The target was a Nif11 domain-containing protein from Cyanophyceae, the cyanobacteria. Its binding site was largely helical and was addressed by a 92-residue minibinder. All structures and binding effects were computed, and none was tested by experiment.

Target sequence: MLSTELRQESIVKKIEDVVSILMEERPLFKEDLNYSEMVNLLVRLAQENLSFEEFNSMLDTELKEHCSFVMATEGLSKIGQELTPEQMAIFDEAVKRK

Starting binder sequence: SLEKLLEIAISSTEKRIEESDDPKEIARLEKIKELLEIALDTPSGKGGPMSPKMQERWKDVVRENGHLIFKLLSFGGLNNIITEEEFFELIN

Co-folded model of the target and the binder:
Amino acid sequence: MLSTELRQESIVKKIEDVVSILMEERPLFKEDLNYSEMVNLLVRLAQENLSFEEFNSMLDTELKEHCSFVMATEGLSKIGQELTPEQMAIFDEAVKRK
Amino acid sequence: SLEKLLEIAISSTEKRIEESDDPKEIARLEKIKELLEIALDTPSGKGGPMSPKMQERWKDVVRENGHLIFKLLSFGGLNNIITEEEFFELIN
């Protein structure tokens, strides 16, 4: 119980710091993404896929790269969600032709 | 490879920007291009090693959104270069 809480707090804090850095570096992340949503997503991905030891042994640059990739992918997803039904139909036709 | 896919998508988007007369379309394509460039900087391991387990799990995030992402990138002309099937193969 105590060890689990401390481990979770460490993961959350480290991801919070990385997301803050990335949003400061990249205006598109700050403008288009929600800070809390990204932290929650990234913490969840780390907890579901990595042991604490694997996470804790990760280089700061490696963690930053993983977080940046996920956040960029979410940014692309949000732009895609902004397309109108008419624009989506045009895309669907273009994809089928290939 | 994902790196090659991102390079092709960036190039396709740049060409669409050059061809477009619509400021609203250009603004959207510029955002897409910048996000692709950010993604290119990260998944290749250019900044450091990535564990195979972590790399595979991060790829799952791309796959979950892959149909929407491919359709969006096809707005930038990617579907003239590769098929949707080839897109998913390049993510793997």

The site combined nonpolar target residues, including Leu28, Leu50, Phe69, Leu76 and Ile79, with polar ones such as Asn49, Glu65 and His66. The binder met it mainly through helices 2 and 3.

## Candidate 1: Trp58Asn

Trp58, in binder helix 3, lay against target Leu45, His66, Phe69 and Val70. The predicted affinity of the Trp58Asn variant came out far ahead of the starting design, and the mutation was carried forward. Asn58 retained the contact with target Phe69 and hydrogen-bonded to His66. Elsewhere, binder Ser51 gained a hydrogen bond to target Glu62, although binder Asn65 lost one to target Ser77. A compact polar side chain probably suited His66 better than the bulky indole and let neighboring residues settle differently.

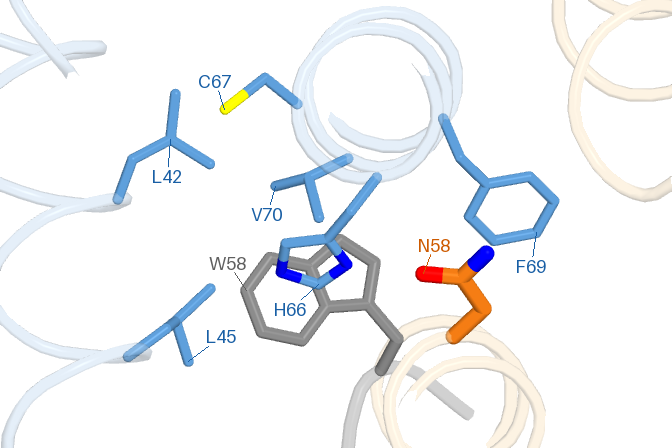
Trp58Asn is shown with the old side chain in gray, the new one in orange, and target residues including Leu45, His66, Phe69 and Val70 in blue. The close-ups each come from a single predicted structure, whose polar contacts are dashed; the discussion ignores those that don't recur across predictions.

## Candidate 2: Met54Leu

Met54, also in binder helix 3, contacted target Leu50, Met58, Glu62 and His66. Against the target, the Met54Leu variant was predicted to perform worse than the best design so far. Leucine kept the other partners but lost target Leu50, suggesting that its shorter, branched side chain could not span the patch as methionine did.

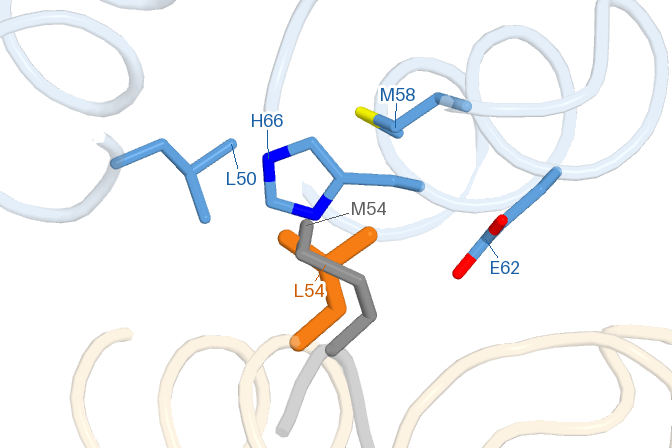
Met54Leu is shown with target Leu50, Met58, Glu62 and His66.

## Candidate 3: Met54His

Met54His put an imidazole in place of the same binder methionine, among target Leu50, Met58, Glu62 and His66. The modelling pointed to a large loss in affinity. His54 hydrogen-bonded to target Glu62 but no longer touched His66, and binder Ser51 lost its side-chain bond to Glu62. The rigid polar ring may have fitted poorly while competing with serine for the carboxylate.

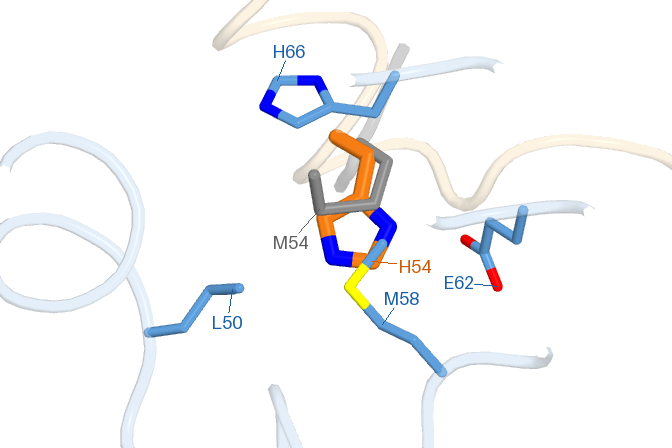
Met54His is shown with target Leu50, Met58, Glu62 and His66.

## Candidate 4: Ser51Asn

Ser51, in the binder loop before helix 3, hydrogen-bonded to target Glu62 through both backbone and side chain. Following Ser51Asn, the target was expected to be bound less well than by the best design so far. Only the backbone bond survived, and binder Met50 lost contact with target Glu65 and His66. Serine's short hydroxyl probably offered a geometry that the longer amide could not reproduce.

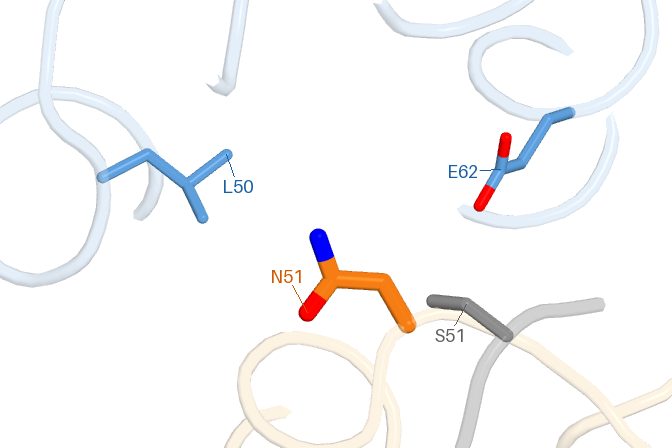
Ser51Asn is shown with target Leu50 and Glu62.

## Candidate 5: Thr42Ala

Thr42, in binder helix 2, rested against target Glu65. With Thr42Ala, the binder was predicted to bind about equally well, and threonine was retained. Alanine made the same contact, so the hydroxyl apparently contributed little.

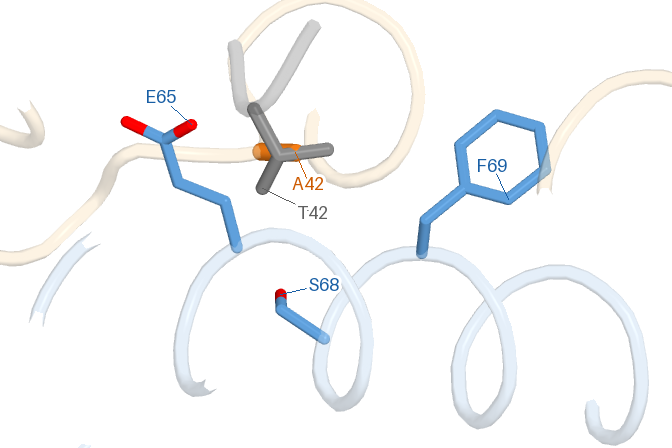
Thr42Ala is shown with target Glu65, Ser68 and Phe69.

## Candidate 6: Leu6Tyr

Leu6, in binder helix 1, only grazed target Phe69. In the calculations, Leu6Tyr appeared neutral for binding and was not kept. Tyrosine made fuller contact with Phe69, but the contacts did not explain why this brought no benefit.

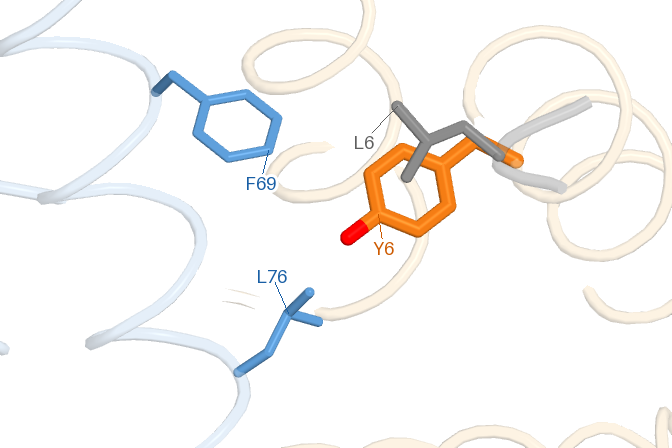
Leu6Tyr is shown with target Phe69 and Leu76.

## Candidate 7: Met54Pro

Met54Pro introduced proline into binder helix 3, where methionine met target Leu50, Met58, Glu62 and His66. The variant's computed affinity came out far behind that of the best design so far. No binding arrangement could be assigned reliably. Proline lacks both methionine's reach and a backbone amide hydrogen, so it may have vacated the patch and distorted the helix.

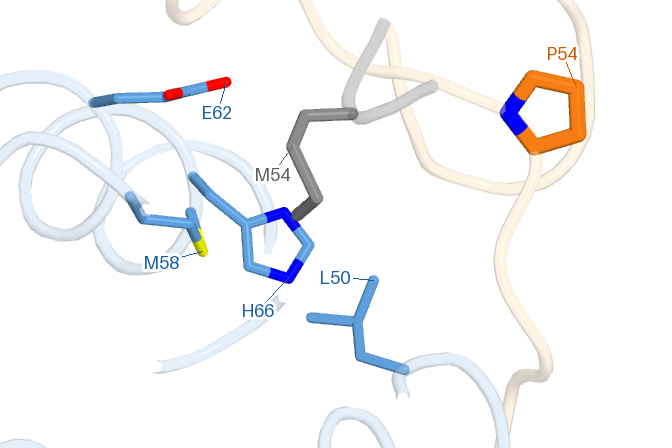
Met54Pro is shown superimposed on the earlier design's pose, with target Leu50, Met58, Glu62 and His66.

## Candidate 8: Glu34Ile

Glu34, in binder helix 2, lay alongside target Leu28. The Glu34Ile variant was predicted to perform on par with the best design so far and was set aside. Isoleucine also touched Leu28, suggesting that this contact did not depend on charge.

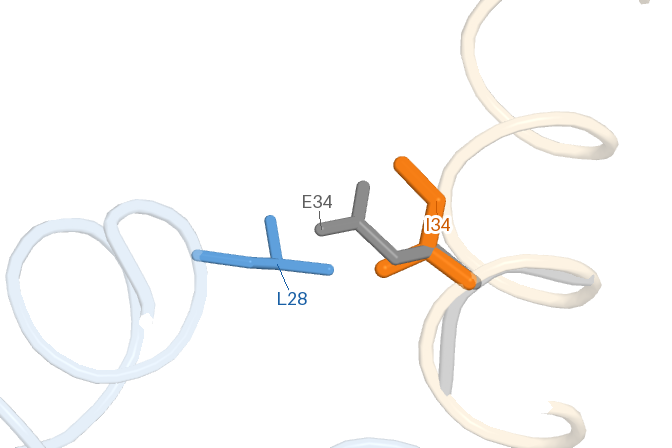
Glu34Ile is shown with target Leu28.

## Candidate 9: Leu72Phe

Leu72, in binder helix 3, contacted target Leu76 and Ile79. The prediction for Leu72Phe was a loss in affinity. Phenylalanine left those partners for target Ser77, Gly80, Leu83 and Met88. The larger ring probably did not fit the original space, and its broader contacts apparently failed to compensate.

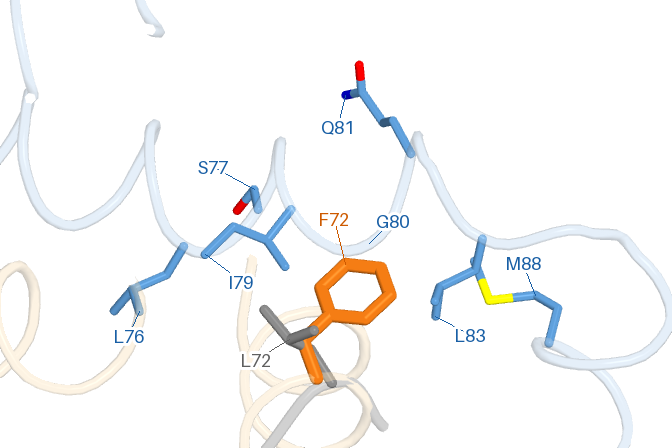
Leu72Phe is shown with target residues including Leu76, Ser77, Ile79, Gly80, Leu83 and Met88.

## Candidate 10: Asn58Val

Binder Asn58 hydrogen-bonded to target His66 and touched Phe69. Following Asn58Val, the target was expected to be bound far more weakly than by the best design so far. The variant could not be placed on the target with confidence. Valine cannot form a side-chain hydrogen bond, and its branching near the backbone may also have been unfavorable in helix 3.

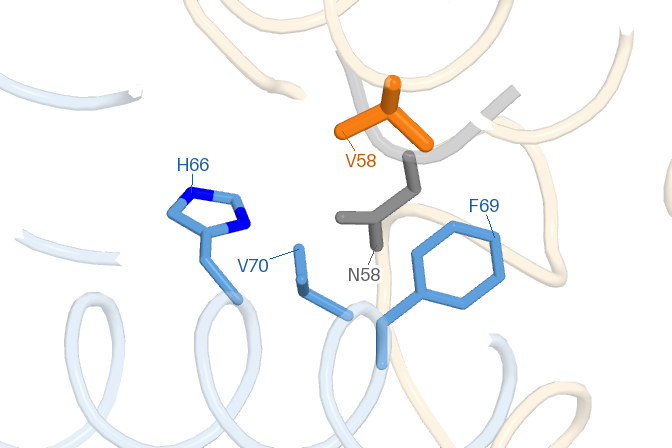
Asn58Val is shown with target His66, Phe69 and Val70.

## Candidate 11: Ile32Met

Ile32, in binder helix 2, sat against target Leu76 and Ile79. With Ile32Met, the binder was predicted to bind less well. Methionine kept both partners, and binder Pro43 gained contact with target Glu65, so the contacts did not account for the decline.

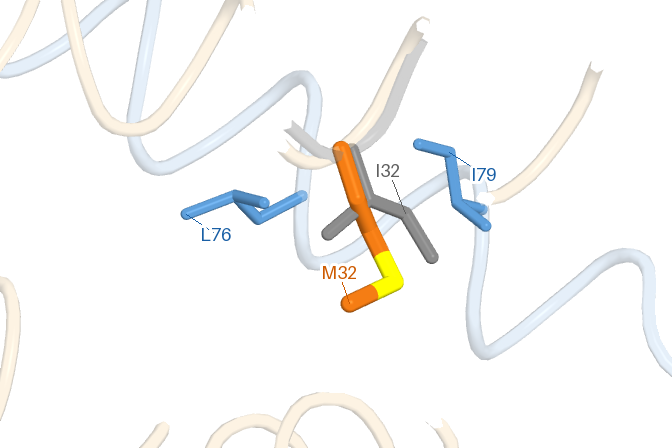
Ile32Met is shown with target Leu76 and Ile79.

## Candidate 12: Arg57Ile

Arg57, in binder helix 3, touched target Asn49. In the modelling, Arg57Ile appeared to boost binding, and it was carried forward with Trp58Asn. Isoleucine reached target Leu50 as well as Asn49. Binder Lys53 gained a hydrogen bond to the Asn49 backbone, while binder Thr42 and Val61 regained target Phe69 and Leu45, respectively. A compact nonpolar side chain probably suited this leucine-lined surface better than a long, charged one.

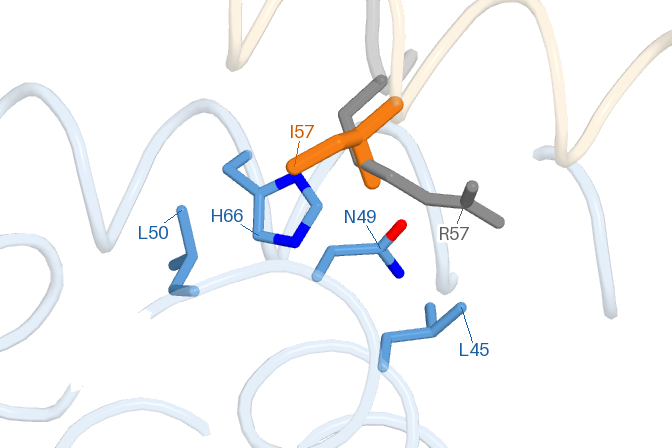
Arg57Ile is shown with target Leu45, Asn49, Leu50 and His66.

## Candidate 13: Asp21Tyr

Asp21, in a binder loop, made no persistent contact with the target. The predicted affinity of the Asp21Tyr variant came out about even with the best design so far, and aspartate stayed. Tyrosine found no lasting partner either, consistent with a position outside the interface.

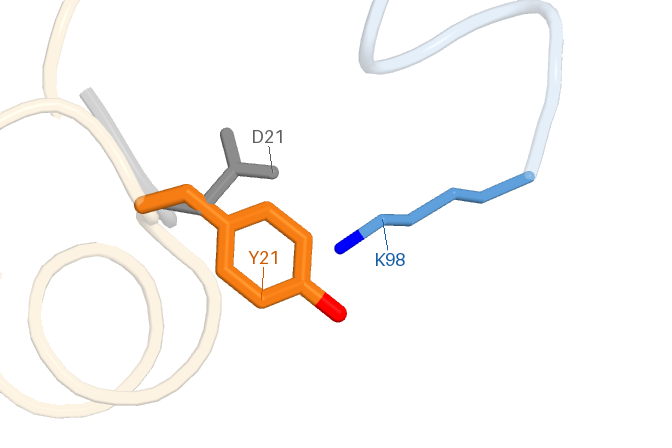
Asp21Tyr is shown with target Lys98.

## Candidate 14: Asn58Ile

Asn58Ile replaced the binder amide that bonded to target His66 and lay against Phe69. This variant was predicted to perform worse than the best design so far. Isoleucine kept the Phe69 contact but lost the hydrogen bond. Binder Ser51 also lost its bonds to target Glu62, and binder Met50 parted from target Glu65. Asparagine therefore probably helped to position the preceding loop as well.

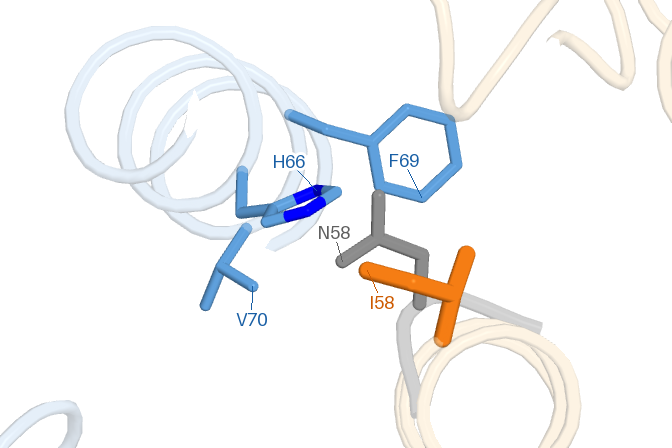
Asn58Ile is shown with target His66, Phe69 and Val70.

## Candidate 15: Glu34Tyr

Glu34Tyr placed an aromatic ring where the binder glutamate touched target Leu28. The calculations indicated no real difference in affinity, and the mutation was not kept. Tyrosine preserved the contact, as isoleucine had, suggesting a position tolerant of varied chemistry.

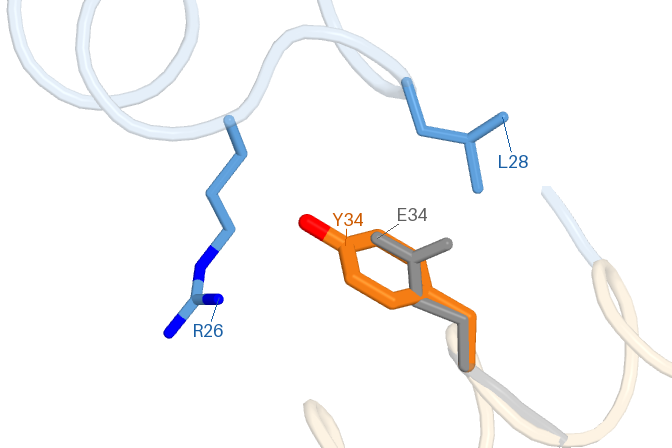
Glu34Tyr is shown with target Arg26 and Leu28.

## Candidate 16: Met50Leu

Met50, in the binder loop before helix 3, contacted target Glu62, Glu65 and His66. Following Met50Leu, the target was expected to be bound about as well as by the best design so far, and methionine remained. Leucine kept Glu62 and His66, so the Glu65 contact seemed dispensable.

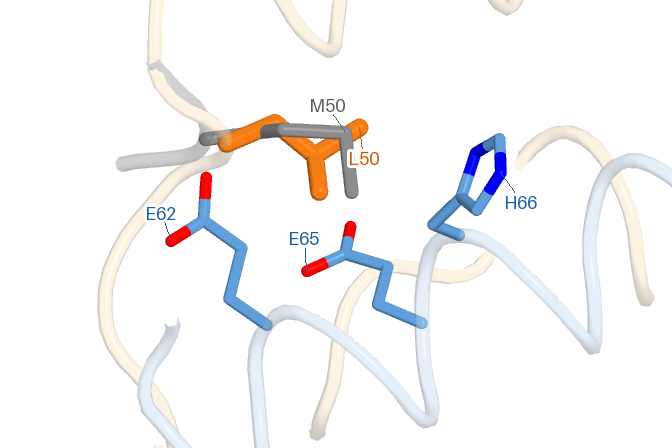
Met50Leu is shown with target Glu62, Glu65 and His66.

## Candidate 17: Leu72Ala

Binder Leu72 now lay against target Leu76, Ile79 and Gly80. With Leu72Ala, the binder was predicted to bind better, and the mutation was carried forward. Alanine touched only Ile79, and binder Leu36 and Leu68 lost target Leu76 and Gly80, respectively. However, binder Ile69 gained target Thr73 and Leu76, and binder Lys71 hydrogen-bonded to the Gly80 backbone. Removing bulk probably let helix 3 seat more favorably, consistent with the opposite result for phenylalanine.

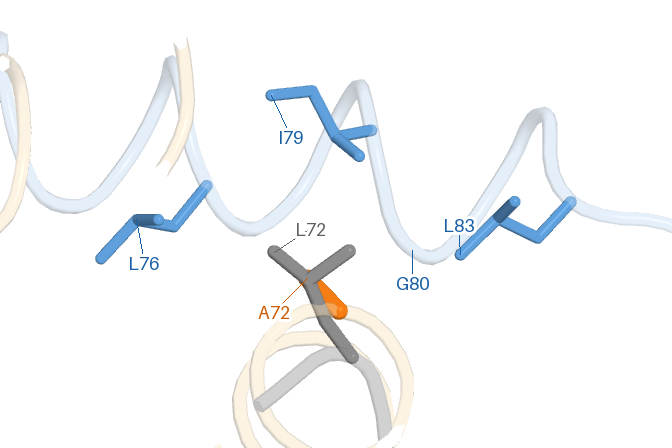
Leu72Ala is shown with target Leu76, Ile79, Gly80 and Leu83.

## Candidate 18: Ile32Ser

Binder Ile32, in helix 2, now contacted only target Ile79. In the modelling, Ile32Ser appeared neutral for binding and was not adopted. Serine merely brushed target Leu76 and Ile79, and binder Ile69 lost target Thr73. Binder Lys31 gained nonpolar contacts with target Asp32 and Ile79, and binder Leu36 regained target Leu76, which may have offset the losses.

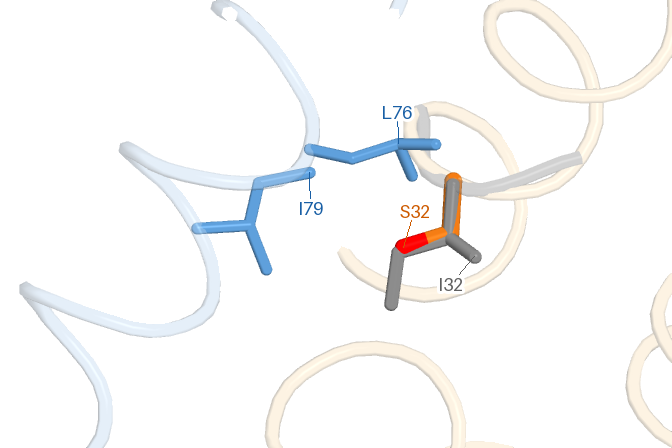
Ile32Ser is shown with target Leu76 and Ile79.

## Final design and target preferences

Candidate 17, combining Trp58Asn, Arg57Ile and Leu72Ala, was the best design overall. Its predicted binding was far better than that of the starting design, and its interface was modelled with confidence.

Final binder sequence: SLEKLLEIAISSTEKRIEESDDPKEIARLEKIKELLEIALDTPSGKGGPMSPKMQEINKDVVRENGHLIFKALSFGGLNNIITEEEFFELIN

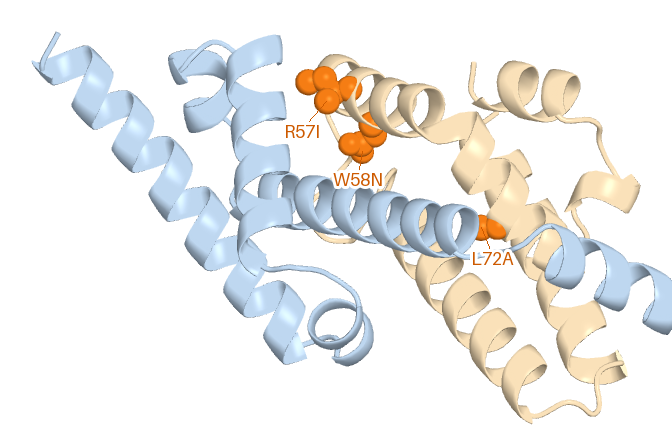
The final complex is shown with the target in pale blue, the binder in pale orange, and the side chains changed by Trp58Asn, Arg57Ile and Leu72Ala as orange spheres.

The predictions favored an interface carried by binder helix 3 and the loop before it. They preferred asparagine at binder position 58 to hydrogen-bond with target His66, serine at 51 to engage target Glu62, and a long, flexible methionine at 54 against target Leu50, Met58 and His66. They also favored nonpolar isoleucine at binder position 57, beside target Leu50, and small alanine at 72, beside target Ile79.

The mutations tried at binder positions 6, 21, 34, 42 and 50 made little predicted difference, and position 32 tolerated serine, although methionine was unfavorable in an earlier background. The predictions argued against tryptophan, valine or isoleucine at 58, leucine and especially histidine or proline at 54, asparagine at 51, and added bulk at 72. Overall, they favored well-placed hydrogen bonds and side chains sized to the available space over simply adding contacts.